# Side-chain changes in an antibody Fv directed at a YdhG-like protein

The target is a bacterial YdhG-like domain-containing protein.

Target sequence: MLPIHEVESFLKYTPSPLQDIVFELRNLIAEVASDAVEVVRWGGLSYFHEGRGGIVSAGICQIGVHEGYVRLDFIHGAFLSDPKHLLEGNQKAKRYVRIRSYEEAPWGDLKQLIEESSRFDPRSLQFKD

Starting Fv, numbered sequentially along each chain: VH: EVQLVQSGAEVKKPGSSVKVSCKASGYTFTNYRMHWVRQAPGQGLEWIGEIKPKYDMVKYNQKFKDRATLTVDKSTSTAYMELSSLRSEDTAVYYCARMGMGSKQYGMDVWGQGTLVTVSS VL: DIQMTQSPSSVSASVGDRVTITCKASQSVDDYLAWYQQKPGKSPKLLIYKASNLQSGVPSRFSDSGSGTDFTLTISSLQPEDFATYFCQQHLWTPHTFGGGTKVEIK

Folding the sequences together gives this model.
């Protein structure tokens, strides 16, 4: 995980209520993906497993801040179990969840999505021999 | 009943440090952030910083970042503010105050009684 | 940091008077604006939160109008217990900042 001052720098133009959402998401990611690398990329906080390929193919999720909400993106979202239909989007693989309220967010379900994404092996989408 | 009870008044010499405690009761300590605010005699309110006990995360007013340290003890529901390298200008009443998280940031709805810190030779 | 400019710095008024206090933010704080009352020797007391909501136990003679950058606290009919110093505070942006205060004094 990045040092706190770098995360605060990333969040300097983020309103306090949305910052609370970002910190809770970071807490969940740290709990379920303790070996994940956190970087600032593409205007967000990106998380990936070092050694599973590139930052995109080995990606777990990305936290992006938008006007009025935080967006949690899953590079491989189409392949995740989503029994409560939280994932949005229609791209080939990428999906996302928009989080507008710290108090009303489905934190338990979000934690499960992050955990499943962290365990997803991108090599399952490829064949050799 | 929600309460914030602060430690007693202190008289300090220039160059020393002070650590003020703020014990919370009547609510789930980790569901709220804790602010520290001071008020010099005859002056307005000055924000020192905040701590989010759930994450052990602090933010400081830039004026104090090199001298102030905010901590919590979750097992006792107690917040602490330490101010080092004290000068006469630091003579003030120091308050702790809680605030909600996310959209429940309804302002500082509960304040401690204040702790007078006097810095004199 | 957001500058909170509060005016007037003091007002001299009689019981029954209508008192208005203004607070101006250097950039939009939406409705994340609180008002506090502080009596001498006491901690501040939250009066109004989220720009328009009265805290429990606060008399209806207190009200706020405005949003974004310009806010006004109104005491519709001043009572003896209302002589105090009043502060606004924004809490949308960190650091959270206070106005300079308005002392309401008996005439």
């Amino acid at each position: 995980m990045l040092p706190i001052h770098e995360v605060e720098s990333f969040l300097k133009y983020t309103p306090s209520p949305l910052q609370d959402i970002v910190f809770e998401l970071r807490n969940l990611i740290a709990e379920v993906a303790s070996d994940a690398v956190e970087v600032v990329r593409w205007g967000g906080l990106s998380y990936f497993h070092e050694g599973r390929g590139g930052i995109v193919s080995a990606g777990i999720c990305q936290i992006g801040v938008h006007e009025g909400y935080v967006r949690l993106d899953f590079i491989h979202g189409a392949f995740l179990s989503d029994p409560k239909h939280l994932l949005e989007g229609n791209q080939k693989a990428k999906r996302y969840v928009r989080i507008r309220s710290y108090e009303e967010a489905p934190w338990g379900d979000l934690k499960q999505l992050i955990e499943e994404s962290s365990r997803f092996d991108p090599r399952s989408l490829q064949f050799k021999d | 009943e929600v309460q914030l009870v602060q430690s007693g008044a202190e008289v300090k010499k220039p160059g020393s440090s002070v650590k003020v405690s703020c014990k919370a009761s009547g609510y789930t300590f980790t569901n709220y952030r804790m602010h520290w605010v001071r008020q010099a005699p005859g002056q307005g309110l000055e924000w020192i910083g905040e701590i989010k006990p759930k994450y052990d995360m602090v933010k400081y007013n830039q004026k104090f970042k090199d001298r102030a340290t905010l901590t919590v003890d979750k097992s006792t529901s107690t917040a602490y503010m330490e101010l080092s390298s004290l000068r006469s200008e630091d003579t003030a009443v120091y308050y702790c105050a809680r605030m909600g998280m996310g959209s429940k940031q309804y302002g500082m709805d509960v304040w401690g009684q204040g702790t007078l810190v006097t810095v004199s030779s | 940091d957001i500058q909170m400019t509060q005016s007037p710095s003091s007002v001299s008024a009689s019981v029954g008077d209508r008192v208005t206090i203004t607070c101006k933010a250097s950039q939009s704080v939406d409705d994340y604006l609180a008002w506090y009352q502080q009596k001498p020797g006491k901690s501040p007391k939250l009066l109004i939160y989220k720009a328009s909501n009265l805290q429990s136990g606060v008399p209806s003679r207190f009200s706020d109008s405005g949003s974004g950058t310009d806010f006004t606290l109104t005491i519709s009919s001043l009572q003896p217990e209302d002589f105090a110093t009043y502060f606004c505070q924004q809490h949308l942006w960190t650091p959270h900042t206070f106005g300079g205060g308005t002392k309401v004094e008996i005439k």

All structures and binding effects described here are computational predictions, not experimental measurements.

## The heavy-chain loops and their light-chain neighbours

The VH M57E variant shows improved predicted binding to the target. VH Met57 rests against target Ile4 and Phe23, whereas glutamate keeps Phe23, gives up Ile4 and hydrogen bonds to target Asn27. A polar partner for Asn27 appears to be worth more than the lost hydrophobic contact. This variant becomes the parent, the design on which further changes are made.

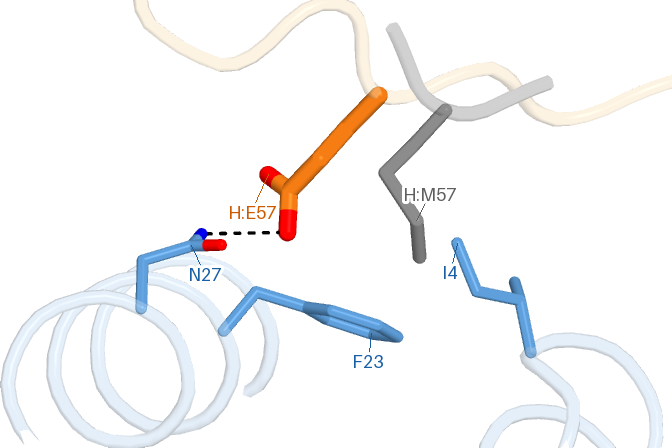
VH M57E, with the old side chain in gray, the new one in orange, and target Ile4, Phe23 and Asn27 in blue. These views use one predicted model apiece and draw its polar contacts as dashes; a bond that most other predictions lack is treated as absent in the text.

In comparison to the parent, the binder carrying VH M101Y, S103R and Q105I shows a loss of predicted affinity. VH Tyr101 preserves the methionine's contacts, but VH Arg103 loses the hydrogen bonds to target Glu103, and VH Ile105 those to target Ser16 and Asp20. These polar losses are the likely cost, and the parent is retained.

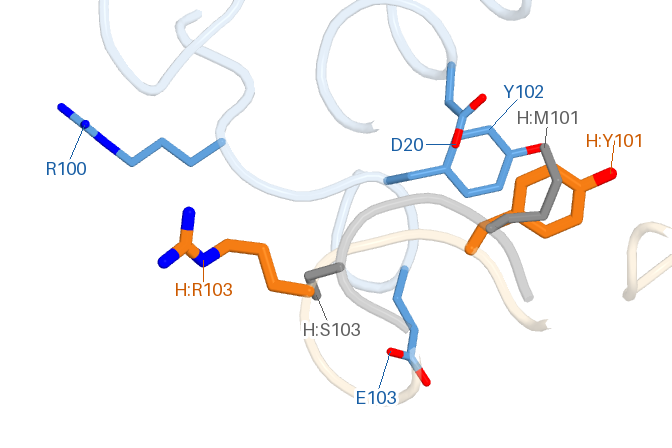
VH M101Y and S103R beside target Asp20, Arg100, Tyr102 and Glu103.

Combining VH Y55V with VL Y32P yields a binder expected to grip the target far less firmly than the parent. In the parent, VH Tyr55 lies against target Glu24 and Asn27 and hydrogen bonds to Glu24, while VL Tyr32 covers target Pro17. The variant cannot be placed reliably on the target, so removal of the two aromatic rings is only a plausible explanation.

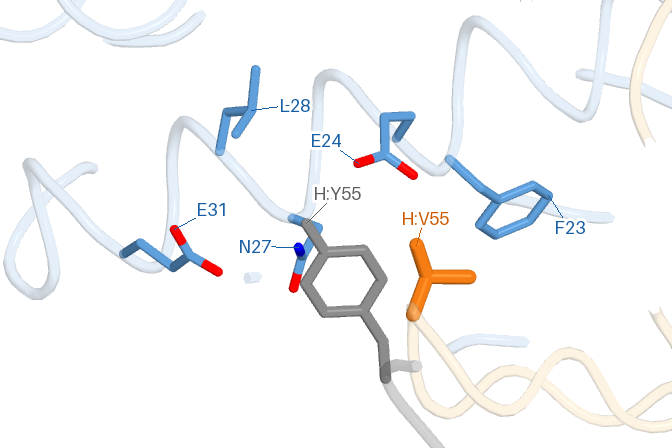
VH Y55V with target Phe23, Glu24, Asn27, Leu28 and Glu31.

In silico, VH K59D and K104S together with VL L92Y should raise affinity for the target. VL Tyr92 keeps the leucine's contacts with target Pro15 and Pro17 and its main-chain hydrogen bond to target Ser16, and aromatic rings generally stack well on proline. VH Asp59 loses the hydrogen bond to target Gln19, and VH Ser104 only grazes target Glu103.

Elsewhere, VH Glu57 loses its bond to target Asn27 and sits near the like-charged target Glu8, VH Gln105 loses its bond to target Asp20, and VL Trp93 leaves target Tyr13. The contacts therefore do not explain the gain. All three changes are carried forward.

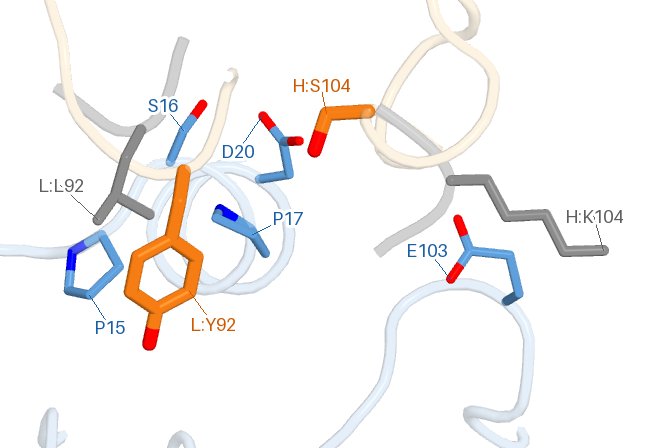
VL L92Y and VH K104S with target Pro15, Ser16, Pro17, Asp20 and Glu103.

The binder bearing VH Y55K and Y106W is predicted to stick to the target less well than this new parent. VH Lys55 retains target Asn27 but loses the tyrosine's contacts with Phe23 and Glu24, and the salt bridge from VH Lys54 to target Glu24 disappears. VH Trp106 reaches target Pro17, and VL Thr94 and His96 gain hydrogen bonds to target Ser16, apparently without compensating.

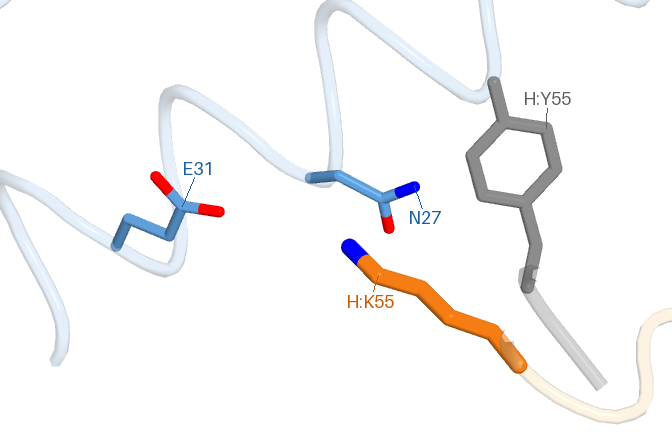
VH Y55K near target Asn27 and Glu31, with the parent laid onto the variant's pose.

Consider VH Y55T, V58T and Q105I. Relative to the parent, the computed affinity of this binder is greatly lowered. In the parent, VH Val58 scarcely reaches target Glu8 and VH Gln105 leans on target Glu103, while VH Tyr55 is more extensively engaged. Loss of the tyrosine probably contributes, but the variant has no dependable modelled complex in which to check this.

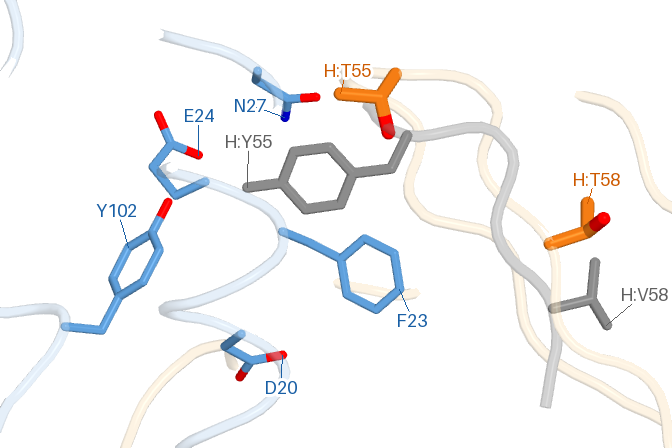
VH Y55T and V58T with target Asp20, Phe23, Glu24, Asn27 and Tyr102.

## CDR-L3 and the target prolines

The VL H91Y variant shows essentially unchanged predicted binding. The histidine only brushes target Ser16 and Pro17, and the tyrosine only Ser16, which suggests that neither ring contributes much from this position. The parent keeps its histidine.

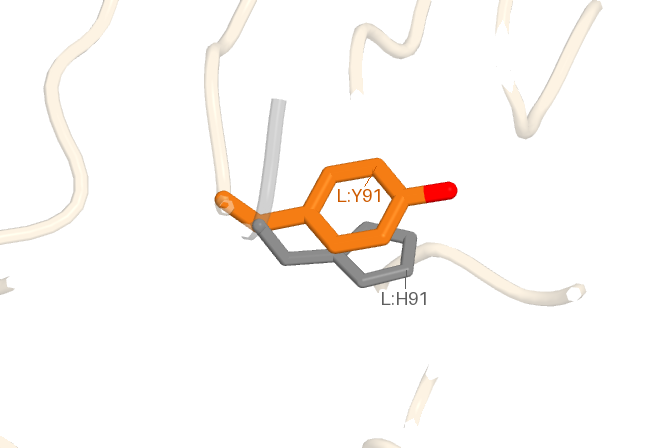
VL H91Y, with no target residue close enough to be drawn.

In comparison to the parent, the binder carrying VL Y92H shows a loss of modelled affinity. Histidine maintains the contact with target Pro15 and the main-chain bond to Ser16, but no longer covers Pro17. Since leucine and tyrosine both span the two prolines, the smaller, more polar ring seems a poor match for this nonpolar surface.

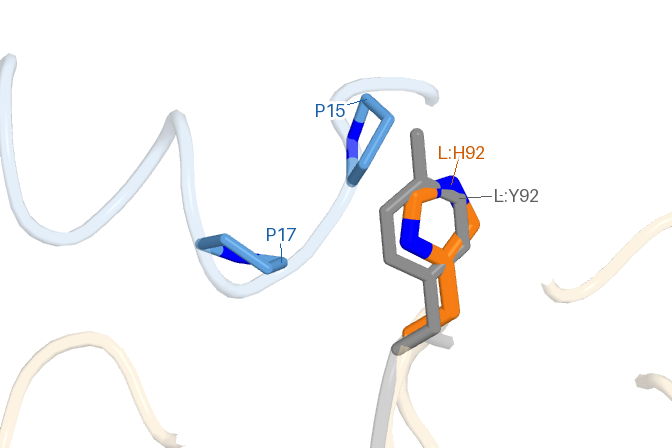
VL Y92H beside target Pro15 and Pro17.

## Around the target helix from Gln19 to Asn27

Pairing VH Y55T with S104K yields a binder predicted to hold the target far less firmly than the parent. Threonine lacks the ring that lies across target Phe23, Glu24 and Asn27, while lysine replaces a serine at the edge of target Glu103. No trustworthy binding geometry emerges, so the new contacts are unknown.

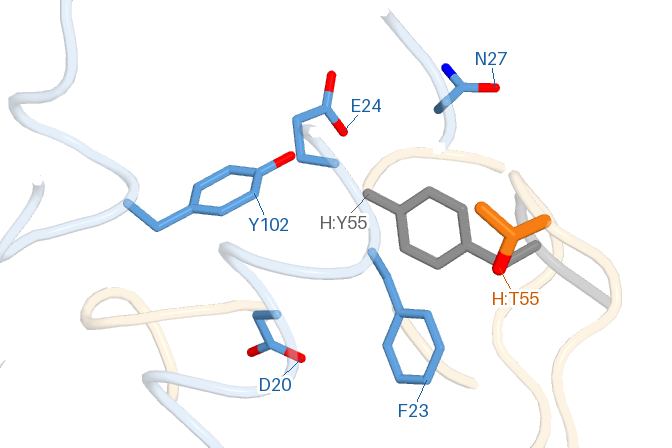
VH Y55T with target Asp20, Phe23, Glu24, Asn27 and Tyr102.

In silico, VH K52Y and S103Y with VL Y92W should lower affinity sharply. Replacing VH Lys52 removes a charge that pairs with target Asp20. The other changes add bulk where VH Ser103 skirts target Asp20 and Glu103 and where VL Tyr92 covers the target prolines. Lost charge pairing or crowding could be responsible, but the variant's placement is too uncertain to tell.

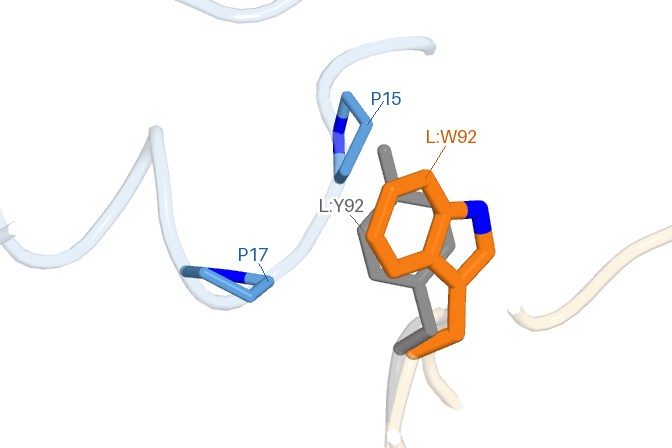
VL Y92W near target Pro15 and Pro17, with the variant laid onto the parent's pose.

The binder bearing VH Y55K and S104R is expected to stick less well than the parent. VH Lys55 again keeps only target Asn27, and VH Lys54 again loses its salt bridge to target Glu24. VH Arg104, like the serine, hardly meets target Glu103. Neither added positive charge forms a salt bridge, so little appears to offset the missing ring.

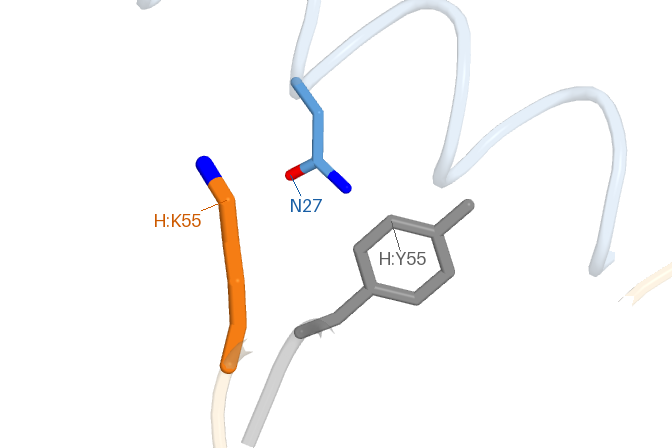
VH Y55K near target Asn27, with the parent laid onto the variant's pose.

Consider VH D59K and G102L. Relative to the parent, predicted affinity is raised. The restored VH Lys59 hydrogen bonds to target Gln19, which aspartate hardly reached, and lies against target Phe23. VH Leu102, like the glycine, makes only glancing contact with target Asp20 and Tyr102.

Around them, VH Glu57 regains target Asn27 and is no longer close to target Glu8, and VL Trp93 settles against target Tyr13 and Thr14. These gains seem to outweigh the loss of the VH Lys54 salt bridge and of the contact between VH Tyr55 and target Phe23. Neither change can be credited alone, and both enter the parent.

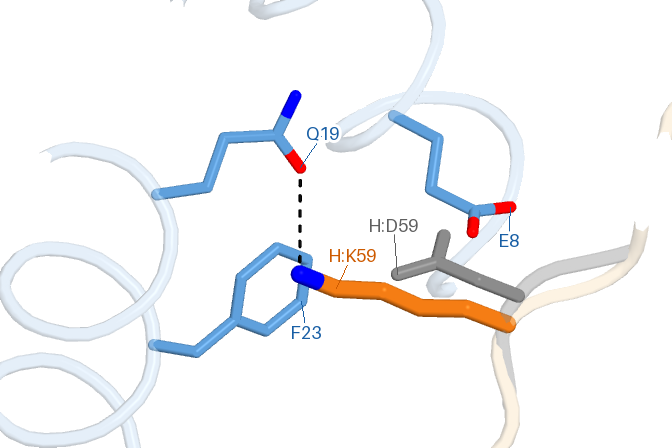
VH D59K near target Glu8, Gln19 and Phe23, with the parent laid onto the variant's pose.

The VH Y55T variant shows reduced predicted binding. Threonine loses the packing and hydrogen bond at target Glu24 and only skims Asn27, while VL Trp93 loses target Tyr13. This single change isolates the value of VH Tyr55 and suggests that a hydroxyl is insufficient without the reach and surface of the ring.

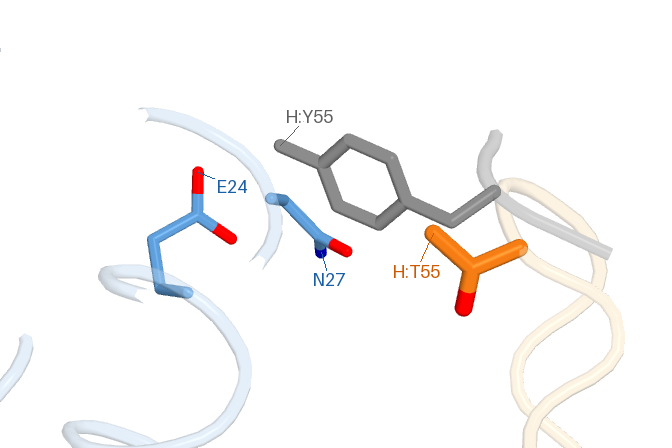
VH Y55T beside target Glu24 and Asn27.

## Target Ser101 to Glu103 and the surroundings of Asp20

In comparison to the parent, the binder carrying VH M101L and S104D shows a gain in predicted affinity. VH Ser104 hydrogen bonds to target Asp20 in the parent. Aspartate instead engages a target loop, bonding to Ser101 and the backbone of Tyr102 and Glu103, while also resting against Glu103 and bonding to it through its own main chain.

A carboxylate is a good acceptor for hydroxyl and backbone amide groups, which may outweigh repulsion from target Glu103. VH Leu101 just reaches target Tyr102, where methionine had no persistent contact, so its share is unclear. Both changes are carried forward.

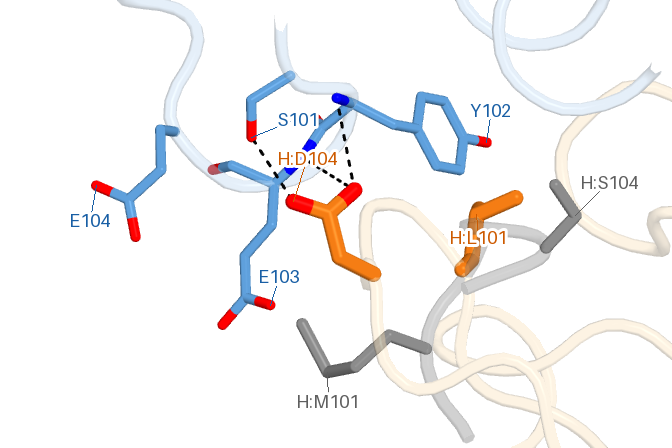
VH S104D and M101L near target Ser101, Tyr102, Glu103 and Glu104, with the parent laid onto the variant's pose.

Introducing VH R33H, L102H and D104N yields a binder modelled to grip the target less firmly than the parent. VH His33 loses the arginine's salt bridge to target Asp20. VH Leu102, which in this parent nestles against target Glu24, Tyr102 and Trp107, gives way to a histidine that only grazes Tyr102. VH Asn104 sustains none of the aspartate's bonds. Any of these losses could matter, and a new salt bridge from VH Lys59 to target Asp20 apparently fails to repay them.

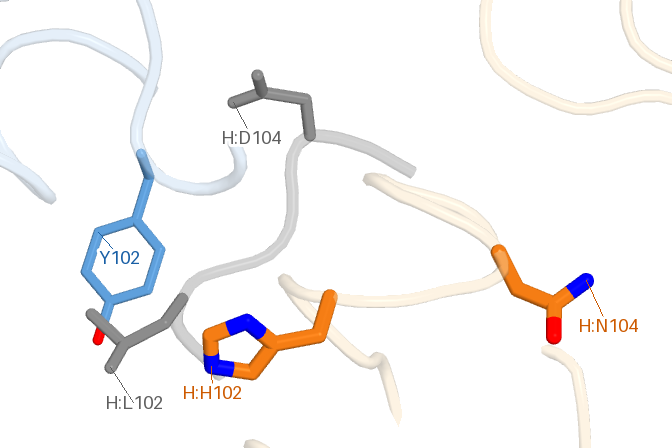
VH L102H and D104N near target Tyr102, with the parent laid onto the variant's pose.

In silico, VH E50R should lower affinity greatly. The contacts do not explain this, because arginine replaces a like-charge approach to target Asp20 with a salt bridge. One possibility is that VH Glu50 balances and positions VH Arg33 and Lys52, which already pair with that aspartate, and that another long cation disrupts the arrangement. Glutamate is retained.

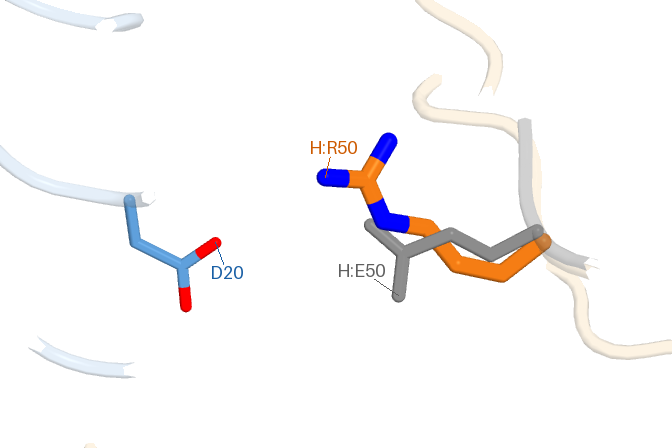
VH E50R beside target Asp20.

## The interface as a whole

The best design is the parent formed by adding VH M101L and S104D. It differs from the start by VH M57E, M101L, G102L and K104D and by VL L92Y. Its predicted binding is far better than that of the start, and its interface is modelled with confidence.

Final Fv: VH: EVQLVQSGAEVKKPGSSVKVSCKASGYTFTNYRMHWVRQAPGQGLEWIGEIKPKYDEVKYNQKFKDRATLTVDKSTSTAYMELSSLRSEDTAVYYCARMGLLSDQYGMDVWGQGTLVTVSS VL: DIQMTQSPSSVSASVGDRVTITCKASQSVDDYLAWYQQKPGKSPKLLIYKASNLQSGVPSRFSDSGSGTDFTLTISSLQPEDFATYFCQQHYWTPHTFGGGTKVEIK

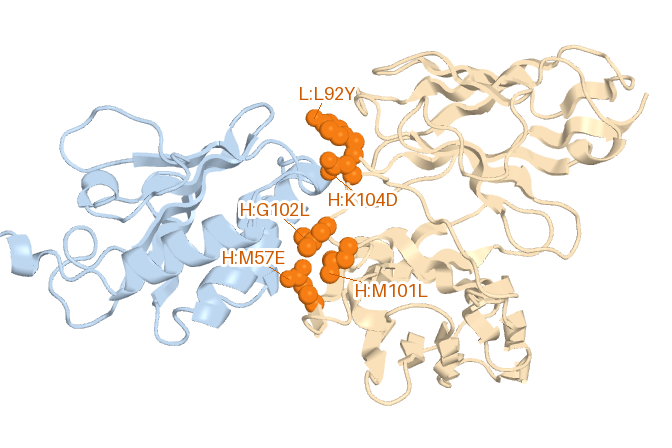
The final complex, with the target in pale blue, the binder in pale orange and the side chains that differ from the start as orange spheres.

The predictions favor a binder that meets target Asp20 with positive charges at VH Arg33 and Lys52 and a hydrogen bond from VH Tyr106, while keeping the acidic VH Glu50. Along the same target helix, they favor an aromatic VH Tyr55 against Glu24 and Asn27, a hydrogen-bond acceptor at VH Glu57 for Asn27, and a long donor at VH Lys59 for Gln19. Target Pro15 and Pro17 suit broad aromatic side chains, supplied by VL Tyr32, Tyr92 and Trp93. In CDR-H3, the preferred combination places hydrophobic VH Leu102 against target Tyr102 and Trp107 and a short carboxylate, VH Asp104, against the target loop, although the evidence for these two and for VH Lys59 comes from combined changes.

The predictions disfavor replacing VH Tyr55 with a small or basic residue, placing histidine at VL position 92, and reversing the charge of VH Glu50. Combinations that remove VH Arg33 or Lys52 also fare poorly, yet the acidity of this target surface is not, by itself, a reason to add more positive charge.